Researcher: The target is aminoglycoside 6-adenylyltransferase from Campylobacter.

Target sequence: MFFCIKKPTEKDFDEICNEFYFTFTKLEKALLRKQFIMSNYLLNSMRETLFDMLSFKVGLKFGFEIWLGKQNTDILNFLKQKEIKIILNSFNTTSLEQIEKTRKKLEKFISQKHQICSKKE

Starting minibinder: DEDREELRRLFRELFRVFAALLDADDDDDEESEELKEDRAEFRSLMRQITAVYRRIFRREGVPEADRRAFEDALELFNVFTDVAVEVRKLQ

Predicted structure:
């Protein structure tokens, strides 16, 4: 009913580490392929995996009875200022205004590259 | 491709150092010299990886906003690693 912090097993820890690093390698490929929607999905996946690891830390330090709120909204209350700053900065890159600006720039750039490729083919 | 080969080498070393960081969770407390060296090596490898990606992304014409998004992802990578090491020490 309430979303209490899950106690991590060794398997949970290993899976989250693997998922995070694998998602990162997918993100670099998506950015090089200029896949805007996929890149933003993958960056969000990285943040979610980071929140999973942070929740393990909070549970181990402060107890697993803690409820972090819907979609981890209260997790910031338990984090170091450095962690908070980095997490919040990553959302500035994915704000709706920034996403739309990036989409427009990518669209213009892709149209230019498509014309060049069609000419050479 | 030279940059792709360099990335493969750097990530191979990065994950070796990451495994060492996870295994060195015995504490004394605070940070053995080995742990300090491993943390420094991890950060050095991340800086080298960042430099290679900057070179690749500039060469491929990746827009500035997407380069910034990738730089943010690299910072999340650093934070994730620090947190993962801390979780392993708490277990």

Modeller: Both the structures and the changes in binding are computed predictions, with nothing measured in the lab.

Researcher: Say whether L76V in the binder raises predicted binding.

Modeller: It doesn't; binding is flat. L76, on the binder's third helix, rests against the target's S90, while valine reaches the target's F20, M46 and L50. Those look like good hydrophobic partners, but a few contacts elsewhere drop away, which may offset them. The starting design remains the running best.

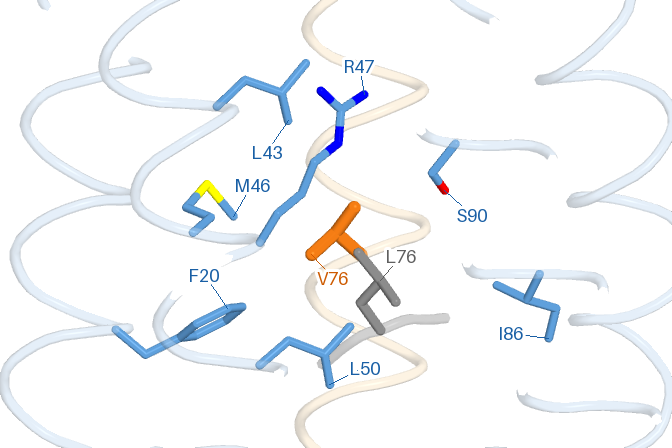
L76V, with the old side chain in gray, the new one in orange and target residues, including F20, M46, L50 and S90, in blue. These views use one predicted model apiece and draw its polar contacts as dashes; the text goes by what most predictions agree on, which may be fewer bonds.

Researcher: How does the V87I variant stack up against the running best on predicted binding?

Modeller: Roughly level. V87, farther along that helix, sits among the target's F13, M53, F56 and K57. Isoleucine trades F56 for L60, and the binder's A84 loses touch with the target's M53. The extra carbon seems merely to rearrange the packing, so valine stays.

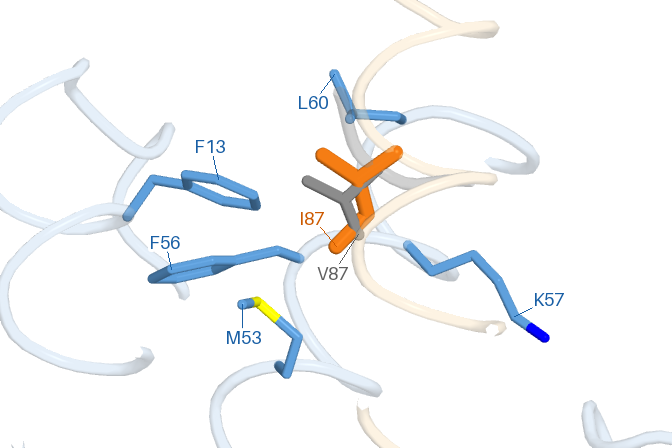
V87I beside the target's F13, M53, F56, K57 and L60.

Researcher: Does Y53Q cost us anything in predicted binding to the target?

Modeller: No cost; binding holds. Y53, on the second helix, lies against the target's E28. Glutamine keeps that contact and adds a hydrogen bond, so the ring appears dispensable. With no gain, though, the mutation isn't kept.

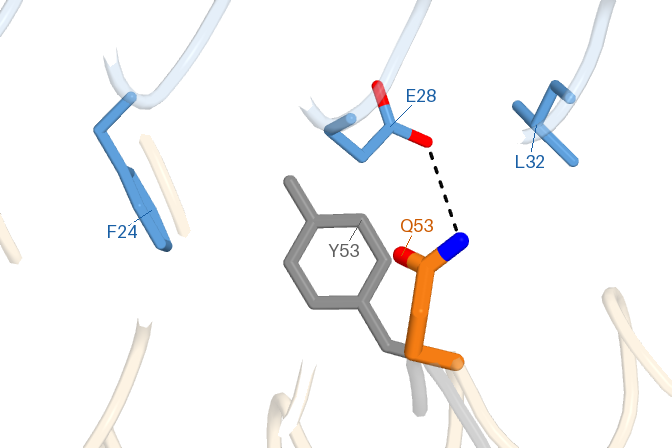
Y53Q near the target's F24, E28 and L32.

Researcher: Say whether F80L with E86P raises predicted binding.

Modeller: It doesn't; it lowers it sharply, and the binder has no reliable placement. F80 normally nestles among the target's I16, C17, F20, Y21, T49, L50 and M53, while E86 forms salt bridges with the target's K57, K61 and K80. Leucine may underfill the pocket, and proline both removes the charge and tends to break a helix. Either could be responsible.

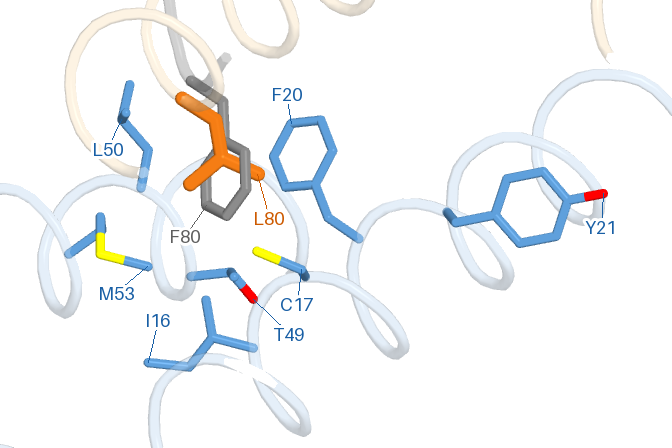
F80L among target residues including F20, Y21, L50 and M53.

Researcher: How does F77L with R88L compare with the running best on predicted binding?

Modeller: It falls behind. Both are on the third helix. Leucine at 77 touches the same target aromatics as phenylalanine, F20, Y21 and F24, but offers less surface. Leucine at 88 keeps the contact with the target's F13 and gives up arginine's salt bridge to E10. Both changes plausibly hurt, and this design can't separate them.

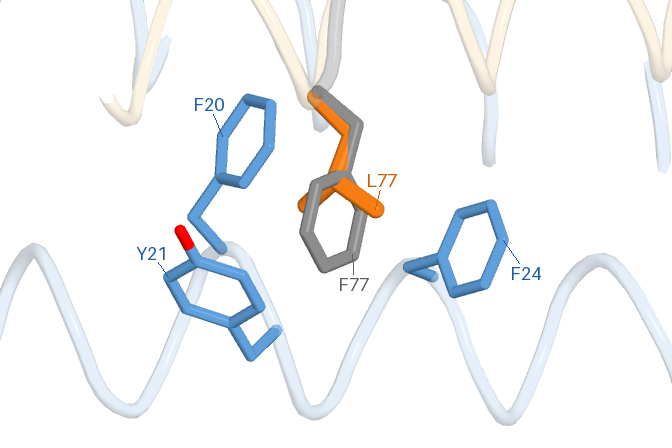
F77L against the target's F20, Y21 and F24.

Researcher: Do A84M and L90Y together cost us anything in predicted binding?

Modeller: Yes, binding drops. A84 tucks against the target's F13 and M53, and L90, at the end of the third helix, meets the target's L60 and K61. Both replacements are bulkier and might crowd the interface, but the new complex is too uncertain to show that.

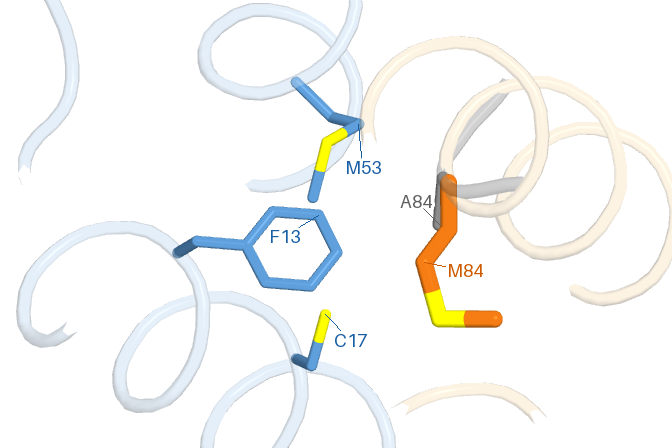
A84M beside the target's F13, C17 and M53.

Researcher: Say whether F70R plus F80Y improves predicted binding.

Modeller: It doesn't; it lowers it. F70, early in the third helix, covers the target's F24, E28 and L31. Arginine might pair with E28, but it brings charge to a largely oily patch, while tyrosine adds a hydroxyl to the side chain in F80's pocket. Without a dependable arrangement to inspect, those remain possible explanations.

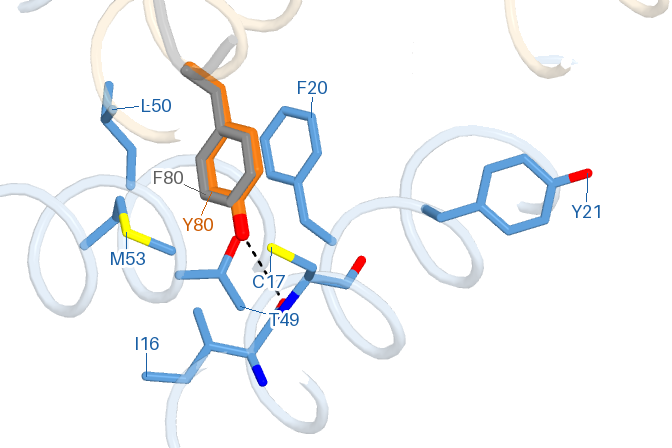
F80Y among target residues including I16, C17, F20 and M53.

Researcher: Where does F80Y with V83Y stand against the running best on predicted binding?

Modeller: Far behind, with no settled binding position. V83 lies a helical turn beyond F80, against the target's M53, L54 and K57. Tyrosines at both sites may be too much for this snug stretch. The greater loss hints that V83Y is disruptive, though neither mutation appears alone.

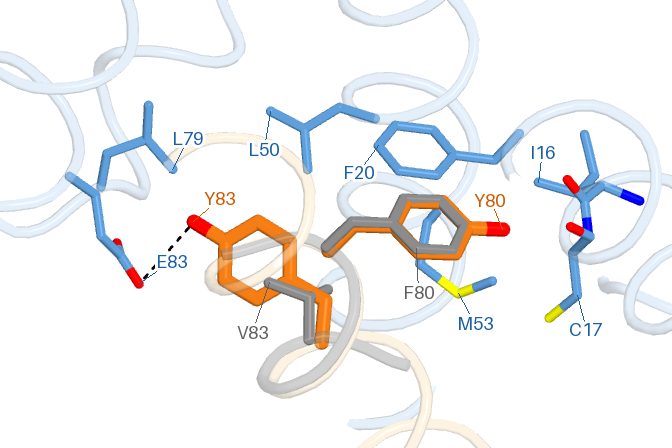
F80Y and V83Y near the target's F20, L50, M53, L79 and E83.

Researcher: Is there a predicted binding cost to L74E with F80H?

Modeller: Yes, a large one, and the binder's position becomes uncertain. L74 normally leans on the target's F24. Glutamate there and histidine at 80 put polar groups at hydrophobic sites, and burying them would probably mean shedding water with little in return.

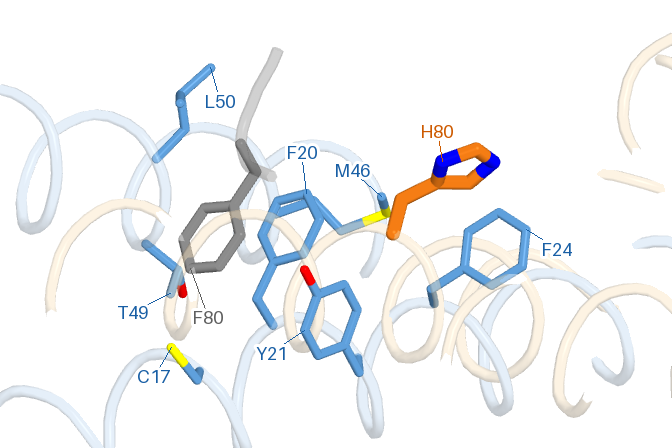
F80H, laid onto the earlier design's pose, near the target's C17, F20, Y21 and L50.

Researcher: Say whether A69Y raises predicted binding.

Modeller: It doesn't; binding is flat. A69, on the third helix, has no consistent contact with the target. Tyrosine reaches the target's L31, N40, L43 and T94 and hydrogen-bonds to N40. The contacts don't explain why that brings no gain, and the mutation is left out.

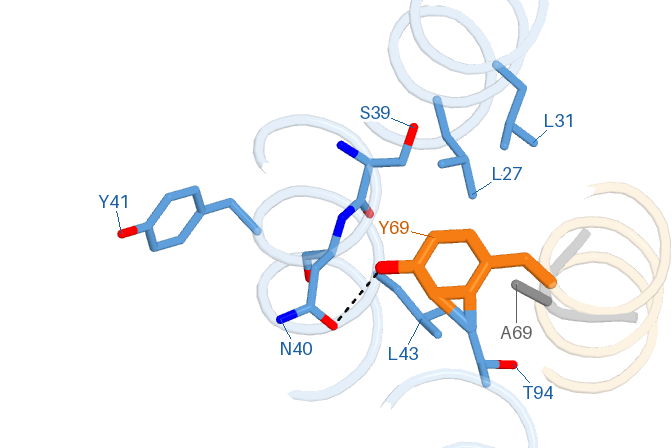
A69Y near the target's L31, N40, L43 and T94.

Researcher: How does Y53L with F80M stack up against the running best on predicted binding?

Modeller: Roughly level. Leucine at 53 still touches the target's E28. Methionine at 80 retains the target's I16, F20, L50 and M53, while losing C17, Y21 and T49. A flexible, nonpolar side chain can apparently stand in for the ring, at least in this pairing. The starting design still stands.

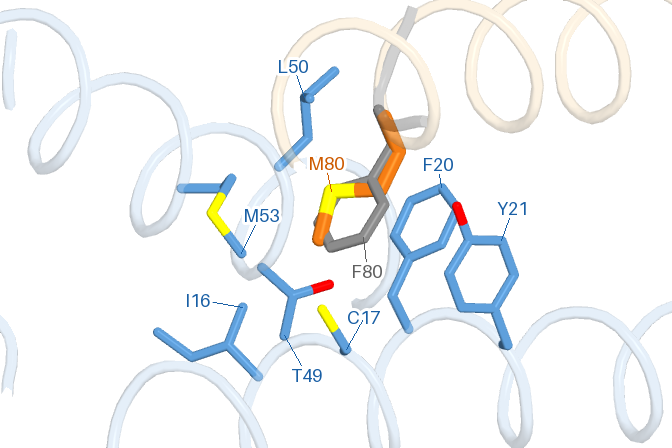
F80M among target residues including I16, F20, L50 and M53.

Researcher: Do F57M and F70D cost us anything in predicted binding?

Modeller: Yes, a great deal, and no clear complex emerges. F57, on the second helix, covers the target's L31 and L32, next to the patch under F70. Methionine stays hydrophobic, whereas aspartate removes a ring and could place negative charge beside the target's E28. That makes F70D the likelier culprit on chemistry alone.

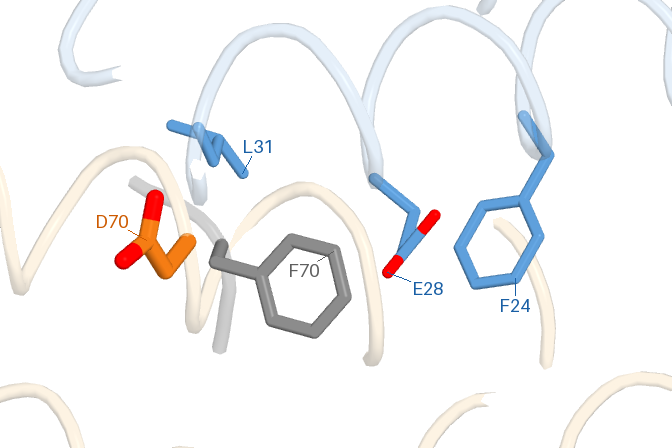
F70D beside the target's F24, E28 and L31.

Researcher: Say whether A69Q strengthens predicted binding.

Modeller: It does. Where alanine made no lasting contact, glutamine hydrogen-bonds to the target's N40 and rests on L43. Tyrosine made those contacts too without a gain, so the hydrogen bond can't be the whole explanation. A slimmer, flexible side chain may fit this partly polar spot more comfortably. A69Q becomes the running best, and we build on it.

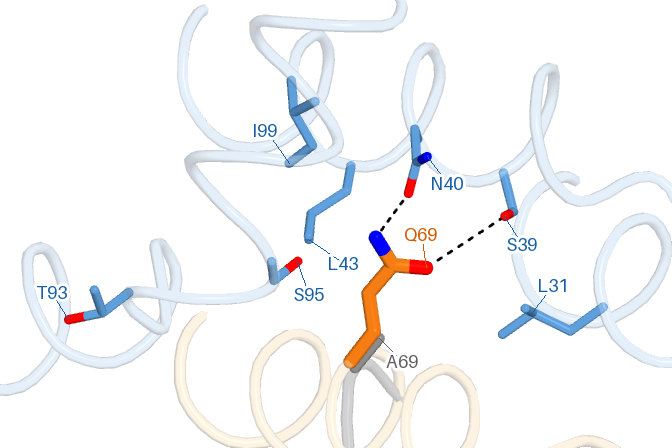
A69Q near the target's L31, S39, N40 and L43.

Researcher: How does Y53N with A73F fare against the running best on predicted binding?

Modeller: Far behind. Asparagine at 53 loses the contact with the target's E28 that tyrosine, glutamine and leucine all made. On the third helix, A73 touches the target's M46, and phenylalanine adds F24, L27 and L43. The ring may be wedging into a space suited to alanine, but the shorter residue at 53 could also contribute.

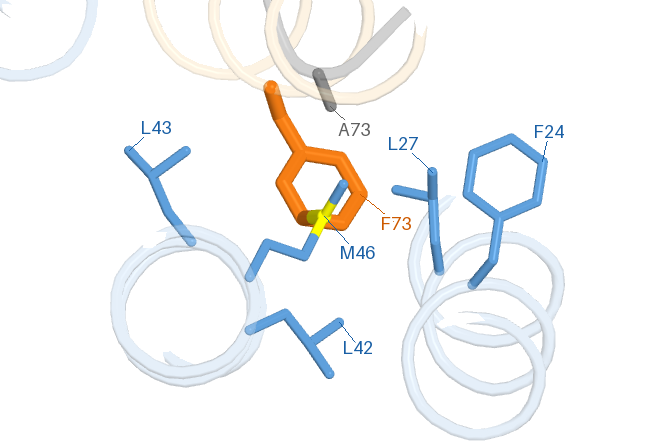
A73F among the target's F24, L27, L43 and M46.

Researcher: Does D26L cost us anything in predicted binding?

Modeller: No cost; binding holds. Position 26 is in a binder loop, and neither aspartate nor leucine engages the target consistently. That probably explains the indifference, and aspartate stays.

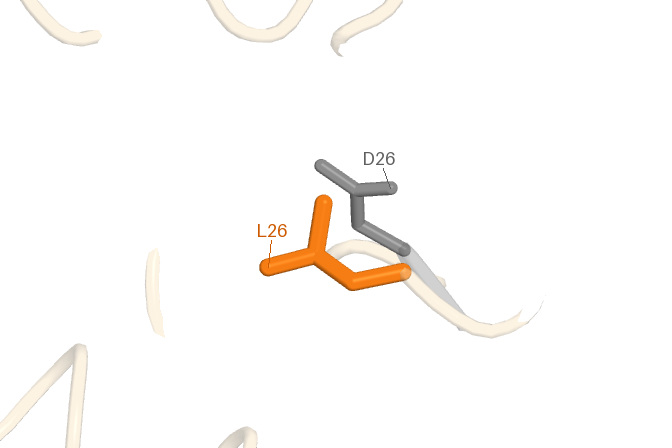
D26L, with no target residue close enough to be drawn.

Researcher: Say whether F70Y with R88M raises predicted binding.

Modeller: It doesn't; it lowers it greatly. In the running best, F70 meets the target's F24, L27, E28 and L31, but tyrosine keeps only F24 and L31. Methionine at 88 still touches the target's F13 but cannot form the salt bridge to E10. The binder's Q69 also loses its hydrogen bond to the target's N40. The hydroxyl, the missing charge or both could underlie the drop.

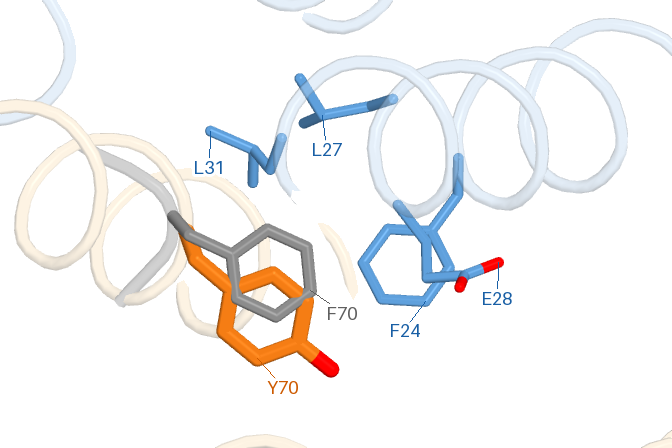
F70Y beside the target's F24, L27, E28 and L31.

Researcher: How does the V87F variant measure up to the running best on predicted binding?

Modeller: Behind it. Phenylalanine keeps the target's F13, M53 and F56 and reaches P8 and L60, but loses K57. Since isoleucine was tolerated, the site seems to accept a little extra bulk, with an aromatic ring going too far.

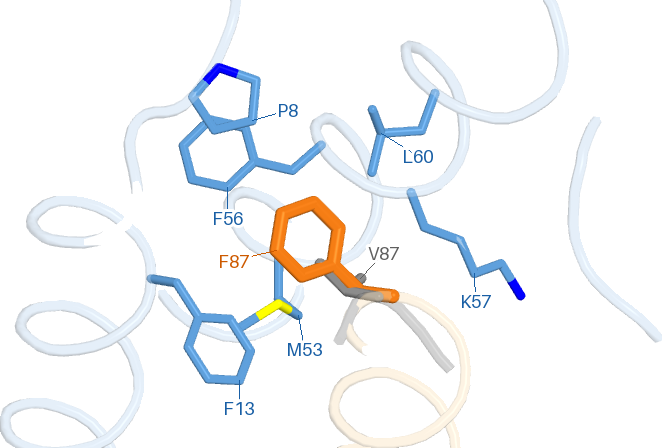
V87F among the target's P8, F13, M53, F56, K57 and L60.

Researcher: Do E75N and F80N together cost us any predicted binding?

Modeller: Yes, a lot, leaving no trustworthy view of the complex. E75, on the third helix, only grazes the target's I86. F80N seems the more probable cause, since a small polar amide would leave much of that hydrophobic pocket empty, but the pairing prevents a firm assignment.

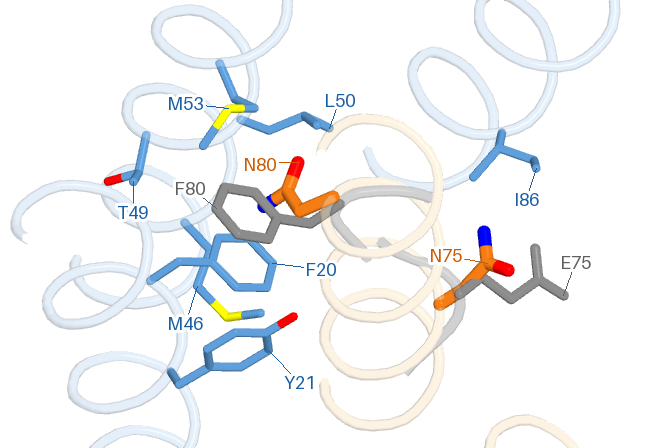
F80N and E75N, laid onto the earlier design's pose, near the target's F20, Y21, L50, M53 and I86.

Researcher: Say whether F11K with D66M raises predicted binding.

Modeller: It does. F11, on the first helix, rested on the target's F24, and lysine instead forms a salt bridge with the target's E28. D66, on the third helix, touched the target's L31 and F36. Methionine keeps both and extends to K34 and Q35 in a target loop. Pairing opposite charges and taking an acid off a hydrophobic surface could each help, so the credit can't be divided. Both mutations are kept.

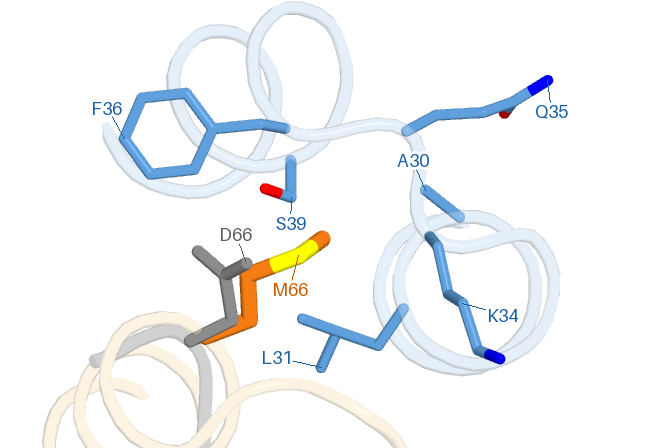
D66M beside the target's L31, K34, Q35 and F36.

Researcher: Which design is best overall?

Modeller: The one combining F11K, D66M and A69Q. It is predicted to bind far better than the start, with a confidently modelled interface, in which Q69 now hydrogen-bonds to the target's S39 and lies against F36 and L43.

Final sequence: DEDREELRRLKRELFRVFAALLDADDDDDEESEELKEDRAEFRSLMRQITAVYRRIFRREGVPEAMRRQFEDALELFNVFTDVAVEVRKLQ

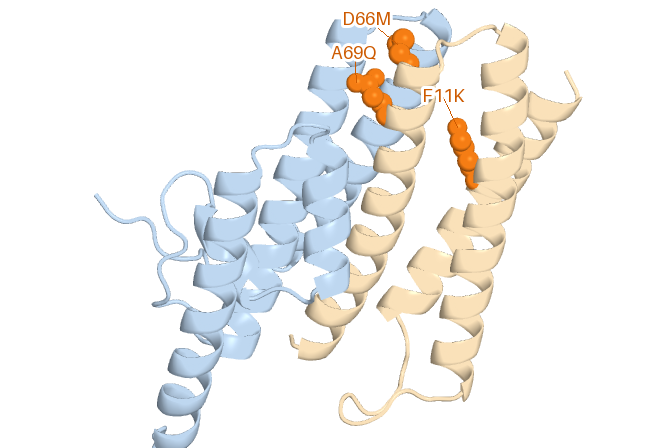
The final complex, with the target in pale blue, the binder in pale orange and the side chains that differ from the start as orange spheres.

Researcher: What does this target want from a binder?

Modeller: The predictions favor a hydrophobic face along the binder's third helix. F80 fills the pocket around the target's F20, L50 and M53, with methionine a tolerated substitute, while F70, L74 and F77 gather around the target's F24. Small side chains appear to suit 73, 83 and 84, and valine or isoleucine suits 87.

Around that core, they favor glutamine at 69, and methionine at 66 together with lysine at 11 facing the target's E28. E86 and R88 seem worth keeping for their salt bridges to the target's lysines and E10.

They argue against polar replacements at 70, 74 and 80, extra bulk at the snug sites, and proline within the helix, although most of that evidence comes from paired mutations. Touching more of the target helps, it seems, only when the side chain also fits the space.